The binder covered a mostly helical, largely hydrophobic surface of succinate dehydrogenase from Alphaproteobacteria, an enzyme that oxidizes succinate to fumarate.

Target sequence: MPVSRTKSLLAIATLALSGCVAGESMMQETTRSLARTAVNGAANHYLPGVNVSPYTDCVINNAQTGELMQLAQYASAGANGATQAWPVVRTIASRPEATQCLIQSLSATDLLKVGGASL

Starting binder sequence: NLSKDELKLLALKLILYVIDGDEEKSKETAKEILKGLGSDDPDKSFNEAVAKNGPKALKVIYEMAVERIAKQN

A model of the two together, with the target as the first chain:
């Protein structure tokens, strides 16, 4: 009887540790995926008809962990999510590293398309 | 006169400020573009662009920058 209870406690502790490690990795990947969805949604909302995928990487790769979590929360809110996400996207895009990434990715043809959509 | 990358930066900033609805920063950035394109008096050049083009002044200035970027390839 006592030996059986001791083994049960050890099994519970082992499962909890394994679950925490796997859960953390999946949450990080899920958070980035949702944040990417939110950034794409915001960009498509404000720049309709422009292929925004290359520029989304510039934003995501230069976001802080807290910003990725904020963006992930907006991913499921539709048009309201795009409006809520935009200030976070703007903050990230204004960083030197993100701006340099955007400048390196933009062609004159891309700039014409963006200007046509926004101006 | 500004380099290709410097003009790209200003063009991108103009787009972002326009999307934000920041009229003062949009105007300021458009004047920086005009200066980068060679204007001796960017304030005057901007006012002339507004007088000629009305609400499309920012688009015209932006397109001038993009045309210069395309030629500097």
């Amino acid at each position: 009887m006592p030996v059986s209870r001791t083994k049960s406690l050890l099994a519970i502790a082992t499962l909890a540790l394994s679950g925490c490690v796997a859960g953390e990795s999946m949450m990080q990947e899920t958070t980035r995926s949702l944040a990417r969805t939110a950034v794409n949604g915001a960009a498509n909302h404000y720049l309709p008809g422009v292929n925004v995928s290359p520029y989304t990487d510039c934003v995501i790769n230069n976001a802080q962990t807290g910003e990725l979590m904020q963006l992930a929360q907006y991913a499921s809110a539709g048009a309201n999510g795009a409006t809520q996400a935009w200030p976070v996207v703007r903050t990230i895009a204004s960083r030197p590293e993100a701006t340099q990434c955007l400048i390196q990715s933009l062609s004159a043809t891309d700039l014409l398309k963006v200007g046509g959509a926004s101006l | 006169n500004l380099s290709k990358d410097e003009l790209k930066l200003l063009a991108l900033k103009l787009i972002l400020y326009v999307i934000d609805g920041d009229e003062e920063k949009s105007k300021e950035t458009a004047k920086e573009i005009l200066k980068g394109l060679g204007s001796d008096d960017p304030d005057k050049s901007f006012n002339e662009a507004v007088a000629k083009n009305g609400p499309k002044a920012l688009k015209v200035i932006y397109e001038m920058a993009v045309e210069r970027i395309a030629k500097q390839n």

The first helix of this 73-residue minibinder lay across target Tyr46, Trp86, Arg90, Leu102, Ile103 and Val114. Its fourth helix met target Ala108, Leu111 and Leu112, and both reached target Leu119. Every structure and effect on binding described here was a computational call from a predicted interface, with nothing measured.

The first variant, I15V, shortened binder Ile15, which touched target Val114, Ser118 and Leu119. The replacement was predicted to enhance affinity and became the running best. Valine kept only the Val114 contact, so the contacts did not explain the gain.

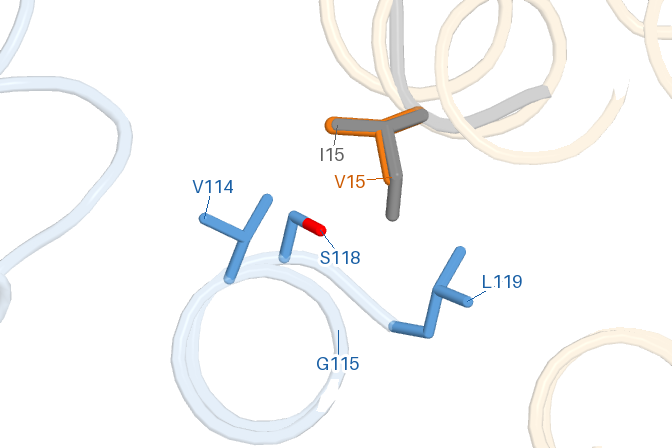
I15V, with the old side chain gray, the new one orange, and target Val114, Gly115, Ser118 and Leu119 blue. Dashes in these pictures mark polar contacts in a single prediction; some don't hold up in repeat predictions, and the text doesn't count them.

K8Q replaced binder Lys8, which lay against target Ile103 and hydrogen-bonded to the backbone of Ile103 and Leu106. The prediction left the binder holding far less tightly. It adopted a different pose, with the glutamine just grazing target Arg90. Lysine's long, charged side chain may have anchored the helix to backbone carbonyls.

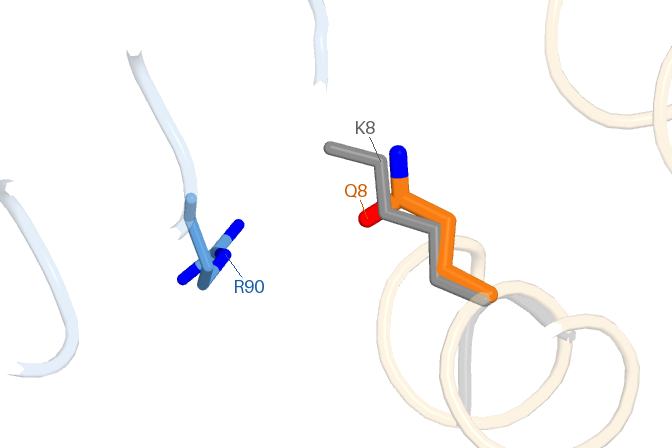
K8Q near target Arg90, with the old binder laid onto the new pose.

Y17H, D20W, L58K and Y62F came together. Binder Tyr17 touched target Arg90, Asp20 formed a salt bridge with Arg90 and a hydrogen bond to Trp86, and Leu58 brushed target Leu119. Binder Tyr62 rested on target Leu111, Gly115 and Leu119 and hydrogen-bonded to the Leu111 backbone. In the model, this set seemed to hurt binding badly, and no reliable pose emerged. Removing the carboxylate or the Tyr62 hydroxyl could have been costly, but neither was isolated.

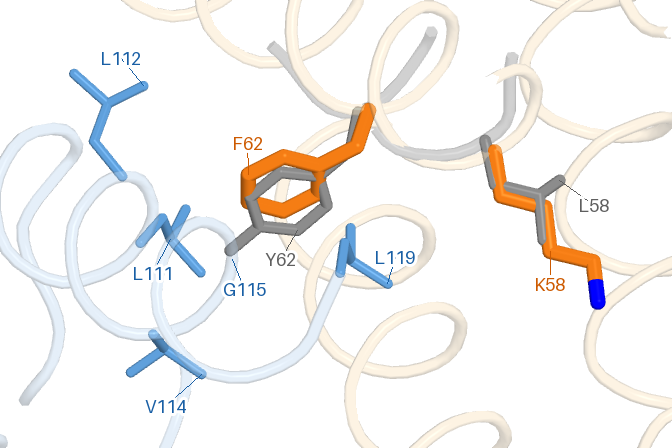
Y62F and L58K near target Leu111, Gly115 and Leu119.

D5L and Y62L altered binder Asp5, which touched target Ile103, and Tyr62, which bonded to target Leu111. The pair was predicted to reduce affinity sharply. The binder could not be placed with confidence. Leucine offered neither tyrosine's ring nor its hydroxyl, although D5L may have contributed.

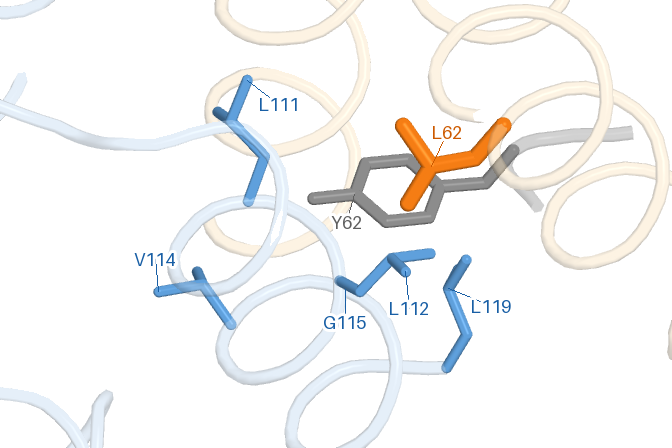
Y62L near target Leu111, Gly115 and Leu119.

L9W and I19N changed binder Leu9, beside target Ile103, and Ile19, nestled among target Tyr46, Leu47, Trp86 and Ser118. The computed result was much looser binding. The tryptophan met target Thr99, while the asparagine hydrogen-bonded to Ser118 and the Tyr46 backbone but lost Leu47 and Trp86. Polar bonds may have been a poor trade for hydrophobic contact, though the tryptophan's bulk was also suspect.

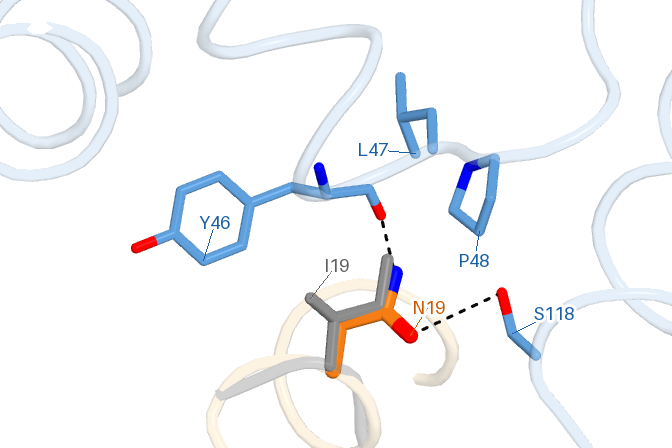
I19N near target Tyr46, Leu47 and Ser118, with the old binder laid onto the new pose.

Next came L9E, L58Y, Y62F and A70K. Binder Leu9 touched target Ile103, Tyr62 bonded to target Leu111, and Leu58 and Ala70 skimmed target Leu119 and Ala108, respectively. Predicted binding suffered heavily, and the pose was uncertain. Every variant lacking Tyr62 had now failed to settle, which implicated its hydroxyl without proving the case.

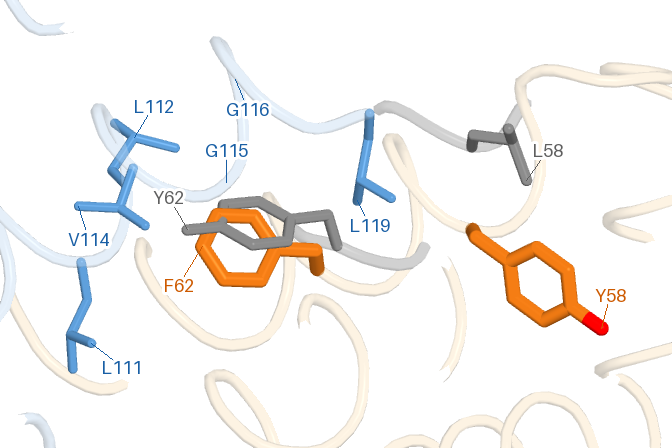
Y62F and L58Y near target Leu111, Gly115 and Leu119.

V66L enlarged binder Val66, which sat against target Ala108, Leu111 and Leu112. This replacement greatly reduced predicted affinity. Leucine lost Ala108, and binder Leu16, on the other contacting helix, lost target Arg90. The site probably suited a compact side chain, with a longer one nudging the binder out of position.

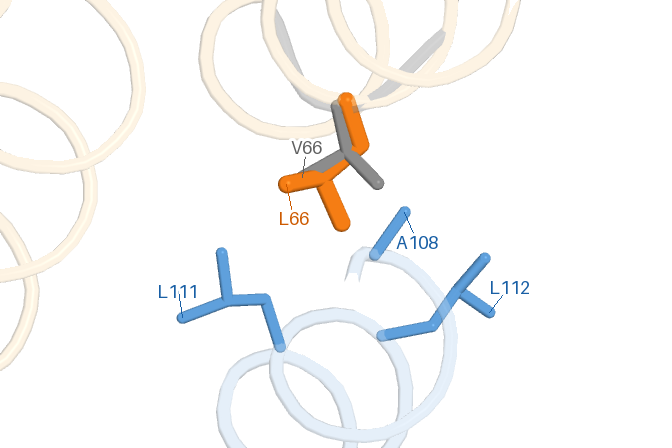
V66L beside target Ala108, Leu111 and Leu112.

V15Y and I19Q replaced binder Val15, on target Val114, and Ile19, in the cluster around target Tyr46 and Trp86. The model suggested that they left the binder less tightly bound. The tyrosine added target Ser118, while the glutamine left the aromatic cluster for target Arg90 and the Ser118 backbone. Binder Leu16 and Asp20 lost their respective contact and hydrogen bond with Trp86, so a weaker grip there was a plausible cause.

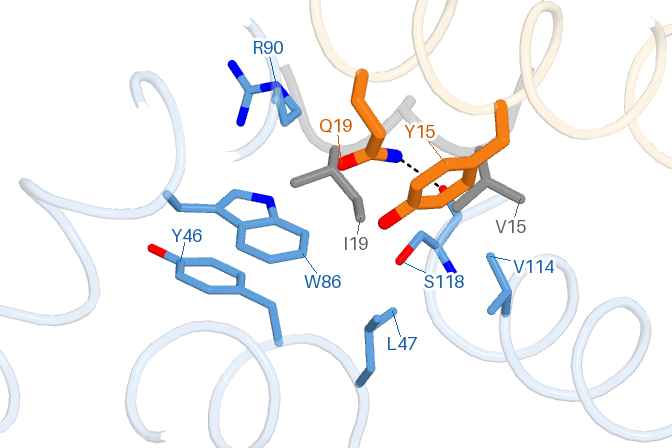
I19Q and V15Y among target Tyr46, Trp86, Arg90, Val114 and Ser118.

V15M, L16F, Y17R and V18Q changed consecutive binder residues. Val15 touched target Val114, Leu16 target Trp86 and Arg90, Tyr17 that same arginine, and Val18 target Leu119. Together they seemed to hurt modelled binding. The methionine and glutamine kept their partners, the phenylalanine traded Arg90 for target Ala93, and the new arginine found no stable contact. Repulsion from Arg90 was one possible reason among several.

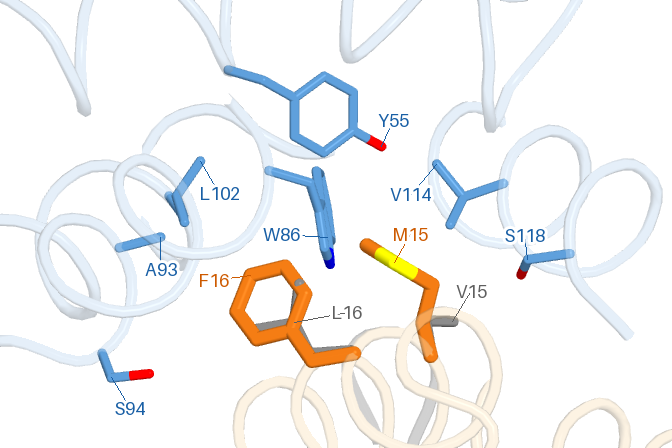
L16F and V15M near target Trp86, Ala93, Leu102 and Val114.

L12I, L16F, Y17N and K71A followed. Binder Leu12 touched target Leu102, Leu16 and Tyr17 met target Arg90, Leu16 also reached Trp86, and Lys71 had no lasting partner. The set enhanced predicted affinity and was carried into the running best. The isoleucine added target Ile103 and Leu106, the phenylalanine added target Ala93, and the asparagine hydrogen-bonded to Arg90. Fuller hydrophobic contact and a polar partner for the arginine may both have helped. No single replacement could be credited, and L16F had also appeared in the preceding, weaker variant.

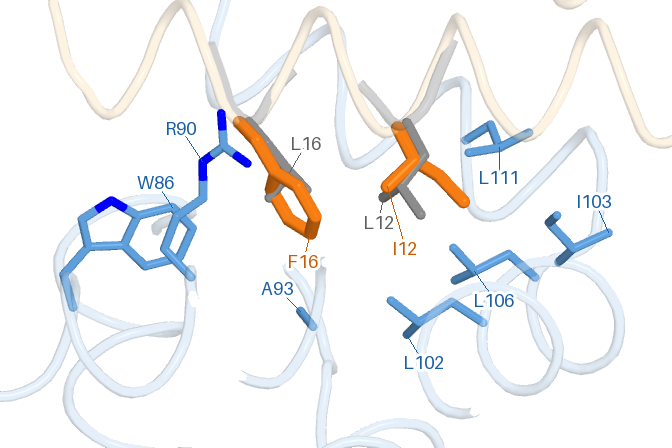
L16F and L12I against target Trp86, Arg90, Ala93, Leu102, Ile103 and Leu106.

D5N and L58Y changed binder Asp5, on target Ile103, and Leu58, at the fringe of target Leu119. By prediction, the binder held about as tightly, so the running best stood. Both new residues kept the old contacts, suggesting some tolerance at these edges.

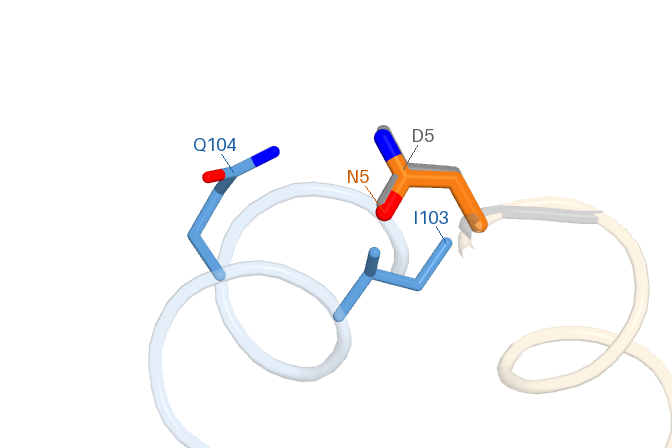
D5N beside target Ile103 and Gln104.

L7F and Q72M replaced binder Leu7 and Gln72, neither of which consistently touched the target. The pair seemed to help computed binding and joined the running best. Neither new residue made steady contact either, leaving the gain unexplained by the interface.

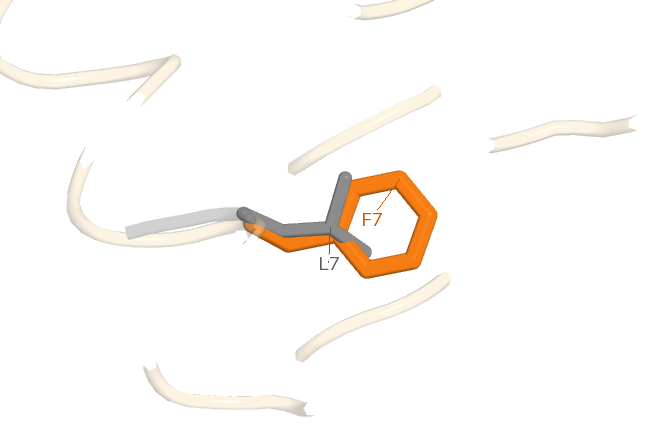
L7F, with no target residue close enough to be drawn.

L9E and N17L changed binder Leu9, on target Ile103, and Asn17, hydrogen-bonded to target Arg90. They were roughly neutral for predicted affinity and were not kept. The glutamate touched Ile103 and target Thr99, while the leucine only brushed Arg90. The Asn17 bond therefore looked dispensable, unless the two effects had cancelled.

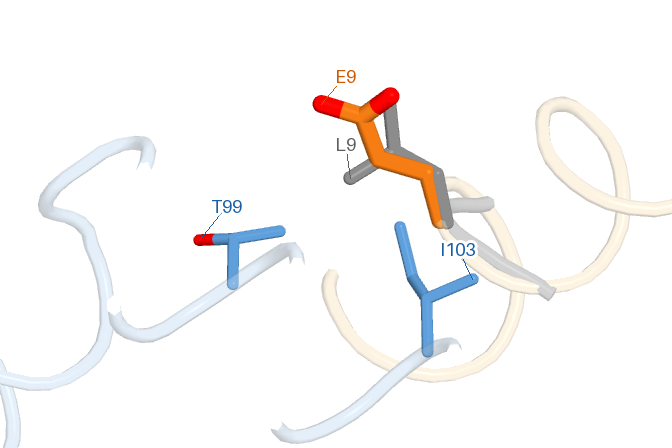
L9E beside target Thr99 and Ile103.

I19T replaced binder Ile19, which by then touched target Tyr46 and Trp86. The prediction left the binder far more loosely bound. Threonine lost both rings and made only a backbone hydrogen bond with target Arg90. Binder Ile12 also lost target Leu106, and Asn17 and Asp20 lost their hydrogen bonds to target Arg90 and Trp86. This lone replacement suggested that isoleucine's hydrophobic fit steadied much of the helix.

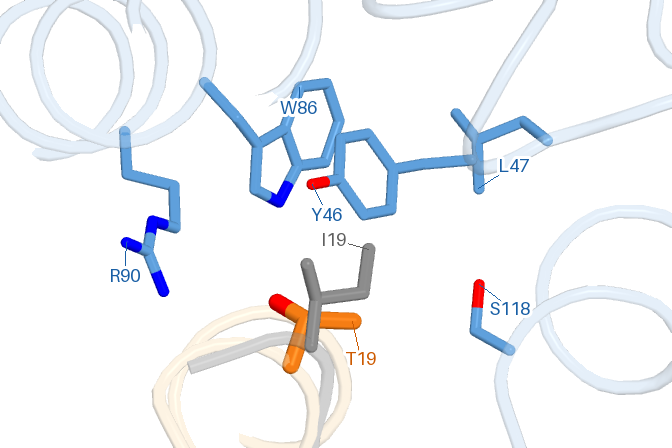
I19T among target Tyr46, Leu47, Trp86, Arg90 and Ser118.

V15I restored the starting residue in place of binder Val15, which touched target Val114. In the model it seemed binding-neutral, and valine stayed. Isoleucine regained target Ser118 and Leu119 to no evident benefit. Valine's earlier advantage apparently depended on the surrounding sequence.

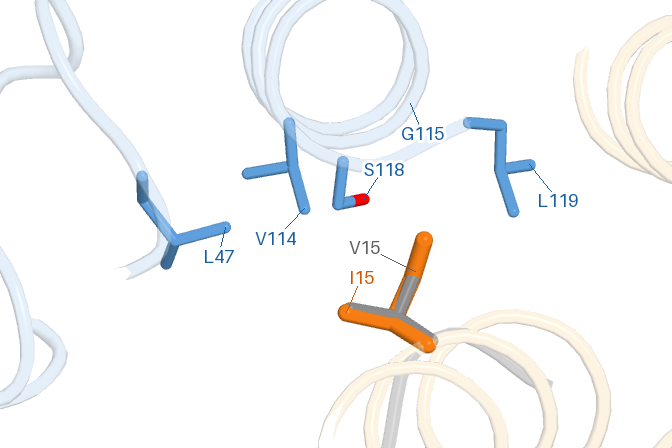
V15I beside target Val114, Ser118 and Leu119.

K8Q was tried on the updated running best, where binder Lys8 still bonded to the backbone of target Ile103 and Leu106. It reduced predicted affinity, though less severely than before. Glutamine kept the Ile103 bond but missed Leu106, and binder Ile12 and Asp5 lost target Leu106 and Ile103, respectively. Both results pointed to lysine's reach and charge as useful here.

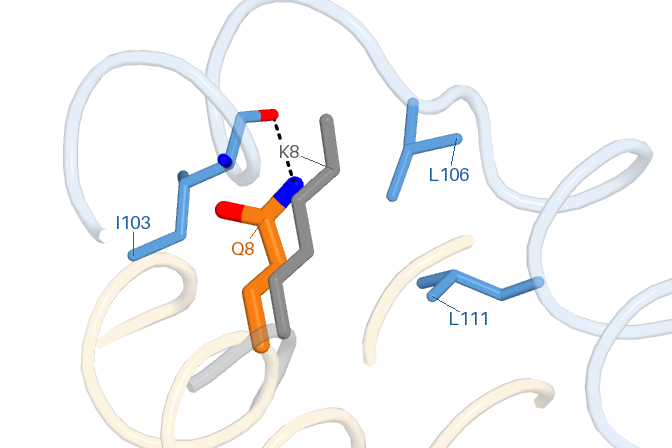
K8Q near target Ile103, Leu106 and Leu111.

L9M and I19L exchanged hydrophobic residues at binder Leu9, on target Ile103, and Ile19, on target Tyr46 and Trp86. They were expected to leave the binder less tightly bound. All those contacts survived, and the leucine added target Leu47 and Ser118, so the contacts gave no explanation. Isoleucine's particular shape may have mattered, but L9M could equally have been responsible.

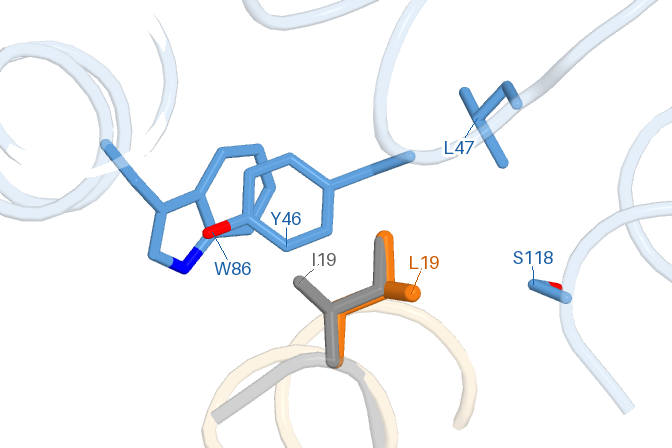
I19L among target Tyr46, Leu47, Trp86 and Ser118.

The best design overall carried L7F, L12I, I15V, L16F, Y17N, K71A and Q72M. Its interface was modelled confidently, and it was predicted to bind far better than the start.

Final binder sequence: NLSKDEFKLLAIKLVFNVIDGDEEKSKETAKEILKGLGSDDPDKSFNEAVAKNGPKALKVIYEMAVERIAAMN

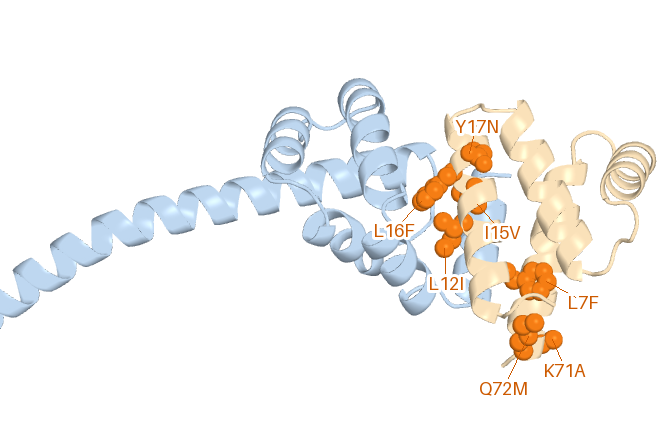
The final complex, with the target pale blue, the binder pale orange and side chains that differ from the start as orange spheres.

The predictions favored a closely fitted hydrophobic face held by a few polar anchors. Single replacements gave the clearest evidence: the binder did best with lysine at position 8 for the backbone of target Ile103 and Leu106, isoleucine at 19 for target Tyr46 and Trp86, and compact valine at 66 for target Ala108, Leu111 and Leu112. Position 15 accepted valine or isoleucine against target Val114.

Combined replacements gave weaker support for binder Ile12 and Phe16 along the target's stretch from Trp86 to Leu106, Asp20 opposite target Arg90, and Tyr62 bonded to the target's Leu111 backbone. Binder positions 5, 9, 17 and 58 tolerated some change. The predictions argued against glutamine at 8, polar residues at 19, extra length at 66 and giving up Tyr62, and additional contacts alone did not reliably mark a better design.